# Mutating a minibinder against a GIY-YIG nuclease family protein

The target, a GIY-YIG nuclease family protein: MTIAIGRWQFEGPYSHTSNLDNRSGVYAILDGRVDGMYWMIDIGESATVRARIENHDRANCWVRNQQGTLAVAVLYTPRFQQAGRRTIEQEIRSMYPLACGIR

The starting binder, 82 residues long: MRREAREFARRFIELARRRDEEGIRRLLAEYENRFDIRFVVRVLREMKRRLRRGGYRIARRIILEFLRAQGYIPANEEEFFQ

Folding the sequences together gives this model.
């Protein structure tokens, strides 16, 4: 199952972190508010995506901005180091009005 | 409510057809803080009504531009535009 975010196909959305591998990737925090649509809450990157999401310093911001069911989508990046992941993250941040991160 | 969504949809479509990015930015600023989910759904309904069947590529682009500006992402683009 995939969802298009920017020009990438992310895996998910998933409602539980148990669906995530703990690998290098870019992750999107989404809110399922209306059938067939998600709302962007946050975007980030990590060498270990599952661990990052499970211990995220912005988790309270995600909860404050959810109106439906929180979900996560991930783009795994096995060939990217942090700089490549941040380039993708920054491109997506420029495309969407995000409720969390840099406010 | 219906009247406001109709007016926004009309203006957005016209600007998007002309690729008037500055006009779109001004329009979005004018409606700042009015885009709750109920309003967005009504705008989408109005846009679909105004866009002709034969203009699928243009309709898809315009609707996706609007959704992205509001932070919304279709779960499946093909199903959304069926």
């Amino acid at each position: 199952m995939t969802i298009a975010i920017g020009r990438w196909q992310f895996e998910g959305p998933y409602s539980h972190t148990s669906n995530l591998d703990n690998r290098s990737g870019v992750y999107a925090i989404l809110d399922g508010r209306v059938d067939g649509m998600y709302w962007m809450i946050d975007i980030g990157e990590s060498a270990t995506v599952r661990a990052r999401i499970e211990n995220h310093d912005r988790a309270n911001c995600w909860v404050r901005n959810q109106q439906g069911t929180l979900a996560v989508a991930v783009l795994y990046t096995p060939r990217f180091q942090q700089a490549g992941r941040r380039t993708i993250e920054q491109e997506i941040r420029s495309m969407y009005p995000l409720a969390c991160g840099i406010r | 409510m219906r009247r406001e969504a109709r007016e926004f949809a009309r203006r957005f479509i016209e600007l998007a057809r002309r690729r008037d990015e500055e006009g779109i930015r001004r329009l979005l600023a004018e409606y700042e803080n009015r885009f709750d989910i109920r309003f967005v759904v009504r705008v989408l309904r109005e846009m679909k009504r105004r866009l002709r069947r034969g203009g699928y590529r243009i309709a898809r682009r315009i609707i996706l531009e609007f959704l992205r500006a509001q932070g919304y992402i279709p779960a499946n683009e093909e199903e959304f535009f069926q």

The site centres on a target strand running from Met37 to Met40, with Ile3, Ile5, Val34, Met95 and Tyr96 nearby. Binder residues Gly71, Ile73 and Ala75 form backbone hydrogen bonds with the target's Met40, Tyr38 and Gly36 respectively, and mostly hydrophobic side chains surround this pairing. All structures and outcomes here are computed predictions rather than measurements.

Mutations are always in the binder. Each mutant is built from and compared with the current lead, initially the starting design.

## 1. R68M and I73M

Problem: What happens with methionines at position 68 in helix 4 and position 73 in the strand?

Solution: The mutant is a far poorer predicted binder, with no reliable placement. Arg68 hydrogen-bonds to the target's Met95 backbone, which methionine's side chain cannot do, while Ile73 nestles among target Ile3, Ile5, Met40 and Tyr96. Either mutation could be responsible.

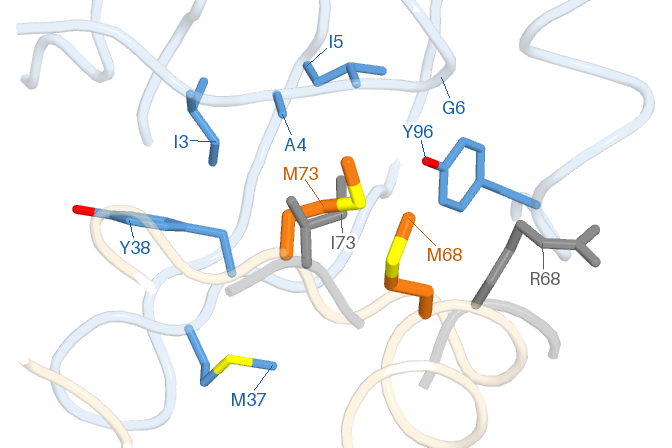
I73M and R68M, old side chains gray and new ones orange, with target Ile3, Ile5 and Tyr96 in blue. These views use one predicted model apiece and draw its polar contacts as dashes; the text counts only contacts that most of the models share.

## 2. Y72V and A75I

Problem: How do beta-branched residues fare at strand position 72 and loop position 75?

Solution: They give a much poorer predicted binder that finds no convincing fit. Valine probably covers less of target Met37 and Trp39 than Tyr72 does, and isoleucine may crowd target Gly36 and Tyr38, where Ala75 sits.

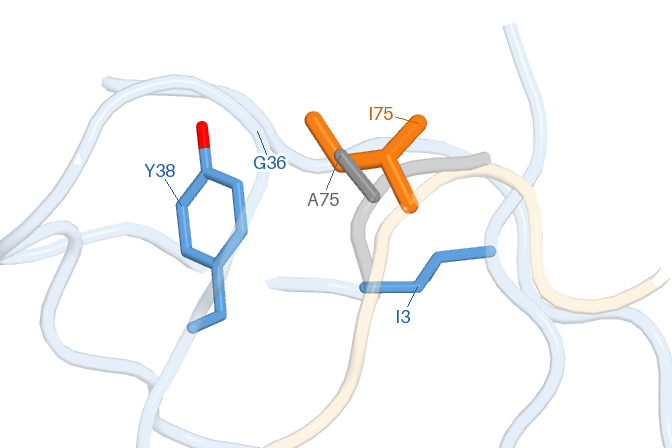
A75I beside target Ile3, Gly36 and Tyr38.

## 3. Y72S and A75T

Problem: What if those positions take serine and threonine?

Solution: This is a poorer predicted binder. Ser72 still meets target Trp39 but loses Met37. Thr75 adds a hydrogen bond to the target's Gly36 backbone but no longer rests against Tyr38. Elsewhere, binder Ile37 leaves target Val34, and binder Gln70 loses its bond to target Trp39. The added bond apparently cannot repay these losses.

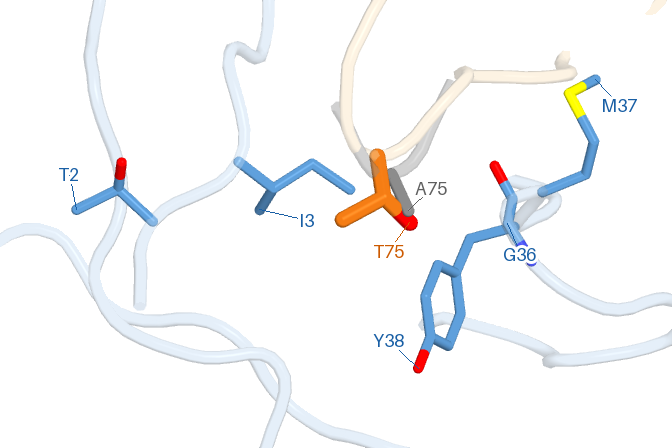
A75T with target Gly36, Met37 and Tyr38.

## 4. G71Q and P74Q

Problem: Can glutamine replace both the loop's Gly71 and the strand's Pro74?

Solution: The result is a far poorer predicted binder, whose docking is uncertain. Gly71 pairs with target Met40, where a long side chain may not fit. Pro74 only grazes the target, but its ring may hold the strand in shape.

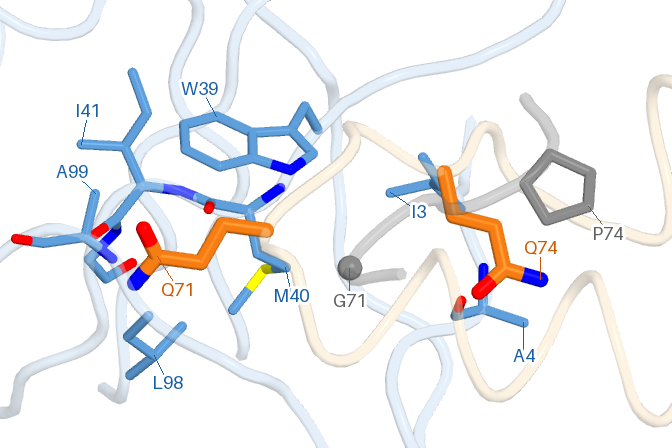
G71Q and P74Q, overlaid on the earlier design's pose, near target Ile3, Trp39 and Met40.

## 5. R26N, I37G and A75P

Problem: What follows from asparagine in helix 2, glycine in helix 3 and proline at position 75?

Solution: A far poorer predicted binder follows, without a dependable interface. Arg26 has no lasting target contact to lose, but glycine removes the side chain touching target Val34. Proline lacks an amide hydrogen and may disturb the backbone pairing with target Gly36.

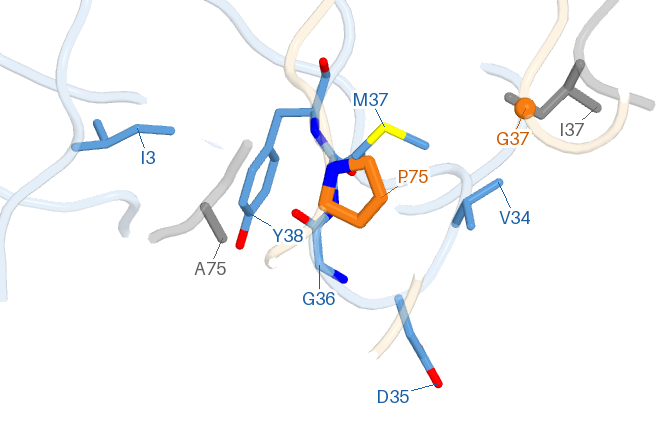
A75P and I37G, overlaid on the earlier design's pose, near target Val34, Gly36 and Tyr38.

## 6. G71N and P74E

Problem: How do asparagine and glutamate serve at positions 71 and 74?

Solution: They make a much poorer predicted binder, which cannot be placed with confidence. As in mutant 4, the glycine bonded to target Met40 and the rigid proline disappear together, so their effects cannot be separated.

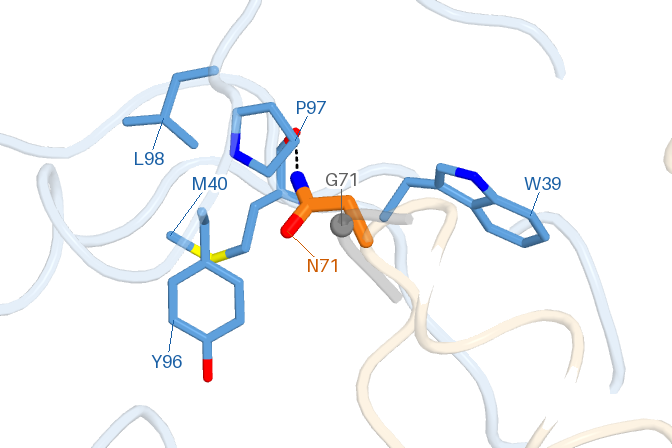
G71N among target Trp39, Met40 and Pro97.

## 7. L44Y, L67S and E77S

Problem: Suppose helices 3, 4 and 5 each receive a hydroxyl-bearing residue. What then?

Solution: The design is a far poorer predicted binder and has no settled orientation. Leu44 lies against target Met37, while Leu67 and Glu77 merely brush target Met37 and Ala4 respectively. Tyrosine may be too bulky, or Ser67 may weaken the binder's own packing.

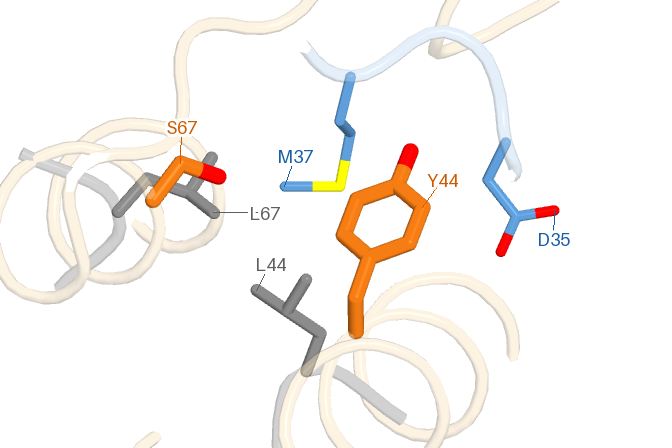
L44Y and L67S near target Asp35 and Met37.

## 8. A75T and E77K

Problem: What does Thr75 do alongside a charge reversal in helix 5?

Solution: Together they yield a far poorer predicted binder, with no trustworthy complex. Ala75 fits against target Gly36 and Tyr38, whereas Glu77 hardly reaches target Ala4. Mutant 3 stays docked with Thr75, which casts suspicion on Lys77 or the combination, though the contacts do not explain why.

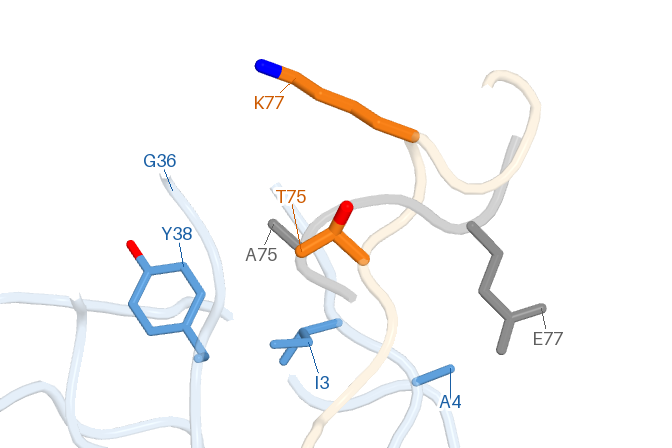
A75T and E77K with target Ala4, Gly36 and Tyr38.

## 9. L44I and F80L

Problem: What comes of exchanging hydrophobic residues in helices 3 and 5?

Solution: The mutant is a better predicted binder and becomes the current lead. Leu44 and Phe80 both lean on target Met37, yet neither replacement contacts the target consistently. Instead, binder Ile37 picks up that methionine. Repacking may help, but the contacts alone do not account for the gain.

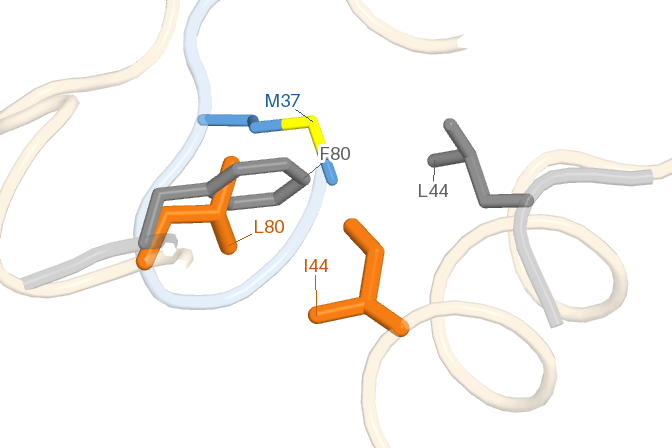
F80L and L44I around target Met37.

## 10. I37L, L67I and A75R

Problem: How do two isomer swaps in the helices combine with arginine at loop position 75?

Solution: They produce a much poorer predicted binder with an unresolved interface. In the current lead, Ile37 and Leu67 both touch target Met37, so altered branching could matter. Arginine may also be too large for alanine's place beside target Gly36 and Tyr38.

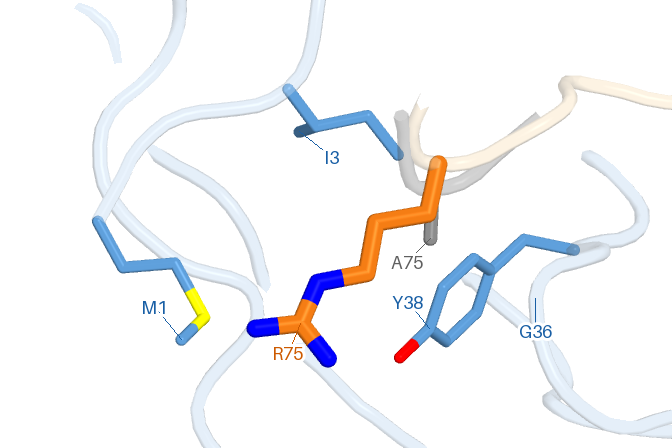
A75R beside target Ile3, Gly36 and Tyr38.

## 11. G71A and I73V

Problem: What if loop position 71 gains a carbon and strand position 73 loses one?

Solution: A better predicted binder emerges, and both mutations are carried forward. Ala71 keeps the backbone bond to target Met40 and adds contacts with Trp39 and Pro97, plausibly filling a small hydrophobic gap. Val73 gives up target Ile5 but retains Ile3, Met40, Tyr96 and the bond to Tyr38. Neither mutation can be credited alone.

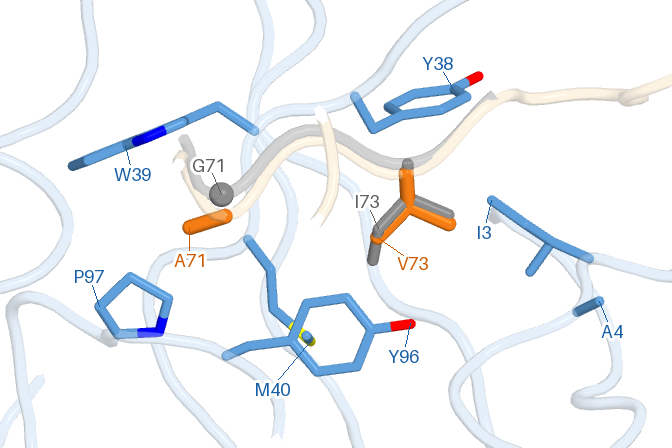
I73V and G71A with target Ile3, Trp39, Met40 and Pro97.

## 12. V41R and R68F

Problem: What happens when helix 3 gains an arginine and helix 4 trades one for phenylalanine?

Solution: This mutant is a far poorer predicted binder, lacking a credible docking. Val41 skims target Met37, a nonpolar neighbour that may suit a charge badly. Arg68 lies against target Tyr96, and a rigid ring may not reproduce its fit.

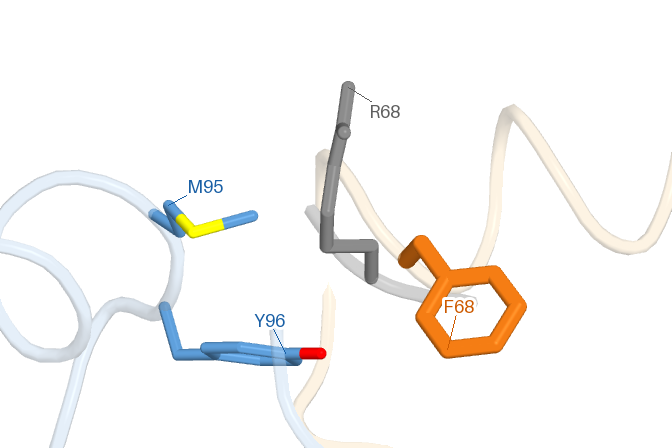
R68F, overlaid on the earlier design's pose, by target Met95 and Tyr96.

## 13. L67I and A71F

Problem: How does a ring at position 71 fare, paired with isoleucine in helix 4?

Solution: The pair makes a much poorer predicted binder, and its placement is unclear. Ala71 tucks against target Trp39 and Pro97, where phenylalanine probably lacks room. However, L67I alters a contact with target Met37 and also appears in mutant 10, so it may contribute.

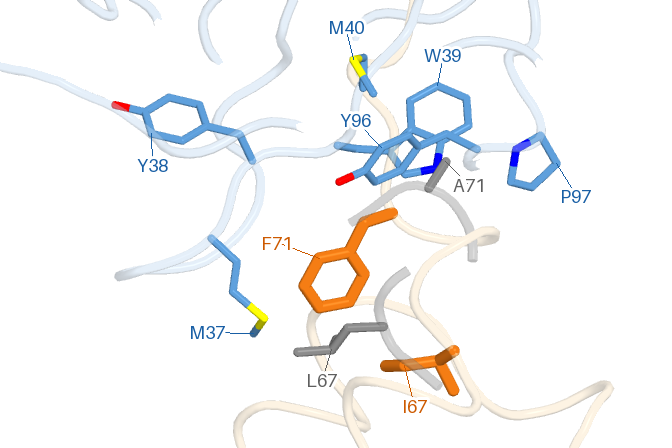
A71F and L67I, overlaid on the earlier design's pose, near target Met37, Trp39 and Pro97.

## 14. Y56R, A69L and L80F

Problem: What results from two mutations in helix 4 and the return of Phe80?

Solution: The design is a better predicted binder and takes over as the current lead. Arg56, like the tyrosine, makes no persistent target contact, and position 69 still only grazes target Pro97. Leu80 by now touches target Met37, as does Phe80. Binder Ile44 gains that methionine, while binder Ile37 exchanges it for target Arg33 and Gln67, and Val73 loses target Met40. The benefit may lie in this rearrangement, but no single mutation is isolated.

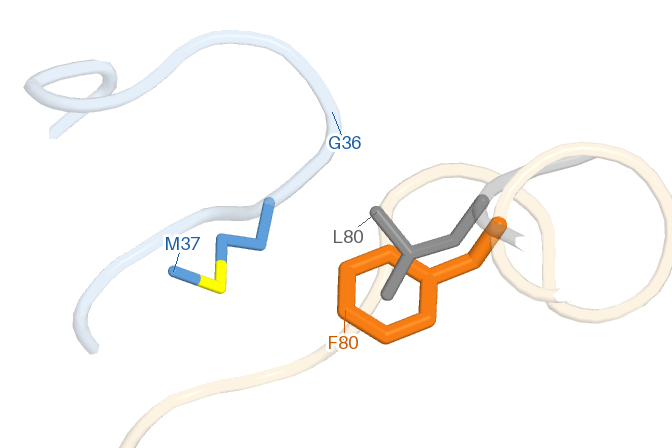
L80F next to target Gly36 and Met37.

## 15. R68Y and Y72F

Problem: What if position 68 becomes tyrosine while Tyr72 sheds its hydroxyl?

Solution: It is a far poorer predicted binder, though still docked. Tyr68 touches target Met95 and Tyr96 without arginine's hydrogen bond. Phe72 keeps target Met37 and Trp39 but loses Arg33. Binder Ile37, Ile44 and Ala71 also lose contacts, although Val73 regains target Met40. The original polar groups may help position the wider interface.

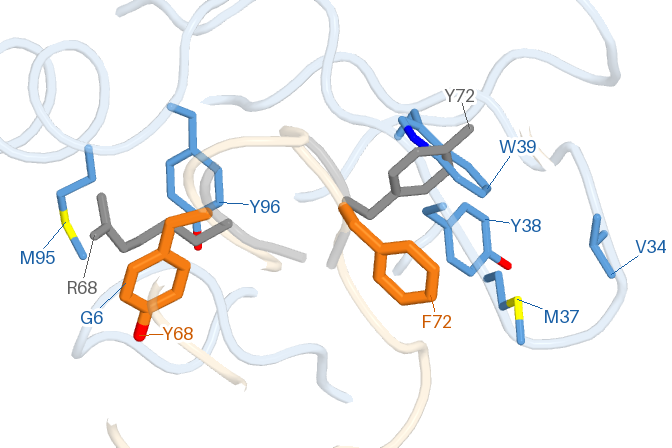
Y72F and R68Y with target Met37, Trp39, Met95 and Tyr96.

## 16. R68E and Y72V

Problem: How do glutamate and valine behave at the same positions?

Solution: Here too the mutant is a far poorer predicted binder, now without a reliable fit. Glutamate cannot donate arginine's hydrogen bond to target Met95, and valine is probably too short to span target Arg33, Met37 and Trp39.

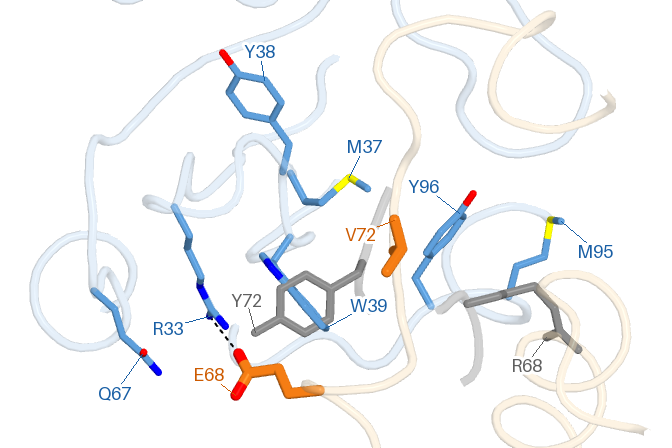
Y72V and R68E with target Arg33, Trp39 and Met95.

## 17. I44V and A71G

Problem: What is the effect of trimming a carbon from both helix position 44 and loop position 71?

Solution: The mutant is about as good a predicted binder, and the current lead stays. Val44 slips off target Met37, and Gly71 loses target Trp39 and Pro97 while keeping its backbone bond. Binder Ile37 loses target Gln67, but Val73 regains target Met40. The lost contacts seem dispensable or compensated, cautioning against crediting Ala71 alone in mutant 11.

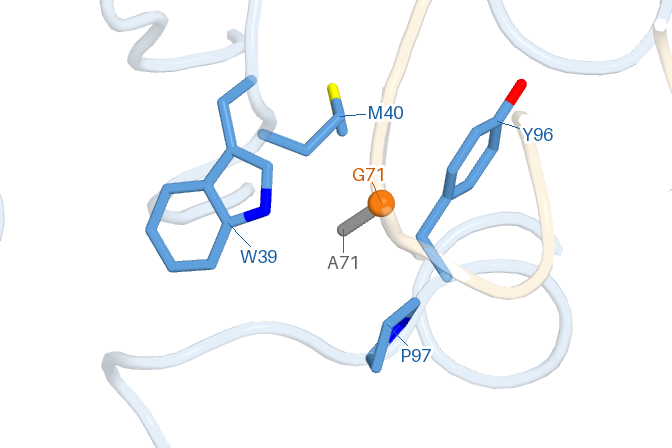
A71G near target Trp39, Met40 and Pro97.

## 18. L67E and R68L

Problem: What happens when neighbours in helix 4 become glutamate and leucine?

Solution: They give a far poorer predicted binder with no well-defined complex. Leucine cannot supply Arg68's hydrogen bond to target Met95. Leu67 now scarcely meets target Met37, so a charge there may instead upset the binder's own packing.

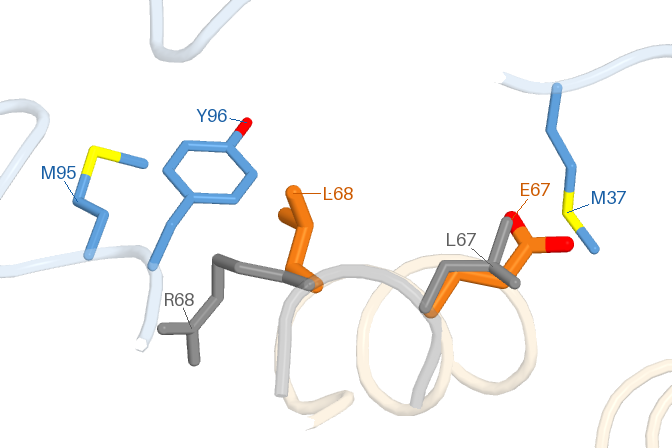
R68L and L67E, overlaid on the earlier design's pose, near target Met37, Met95 and Tyr96.

## What this target wants

The best design is mutant 14, a far better predicted binder than the start, with a confidently modelled interface. It carries L44I, Y56R, A69L, G71A and I73V.

Its sequence: MRREAREFARRFIELARRRDEEGIRRLLAEYENRFDIRFVVRVIREMKRRLRRGGRRIARRIILEFLRLQAYVPANEEEFFQ

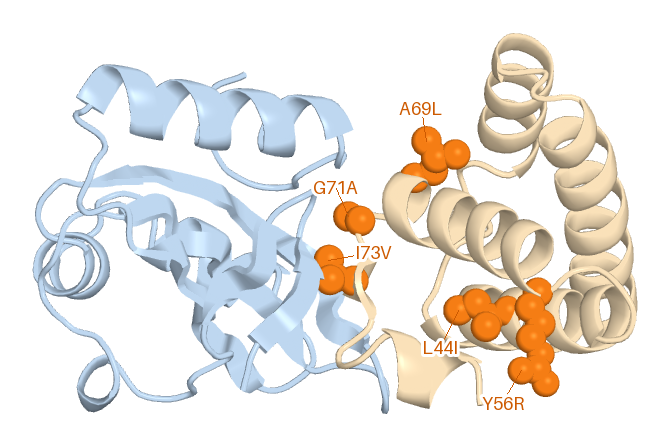
The final complex, with the target pale blue, the binder pale orange and side chains that differ from the start as orange spheres.

The predictions favor backbone pairing of binder positions 71, 73 and 75 with target Met40, Tyr38 and Gly36. Along this stretch they prefer alanine or glycine at 71, tyrosine at 72, a branched hydrophobic residue such as valine at 73, proline at 74 and alanine at 75. Arg68 secures one flank at target Met95 and Tyr96. On the other, hydrophobic binder residues at 37, 41, 44 and 80 cover target Val34 and Met37, with some tolerance for conservative swaps at 44 and 80.

Because the mutations come in groups, these preferences are inferences. With that caution, the predictions favor avoiding bulk at 71 and 75, polar residues at 67, and replacements for Arg68 or Tyr72.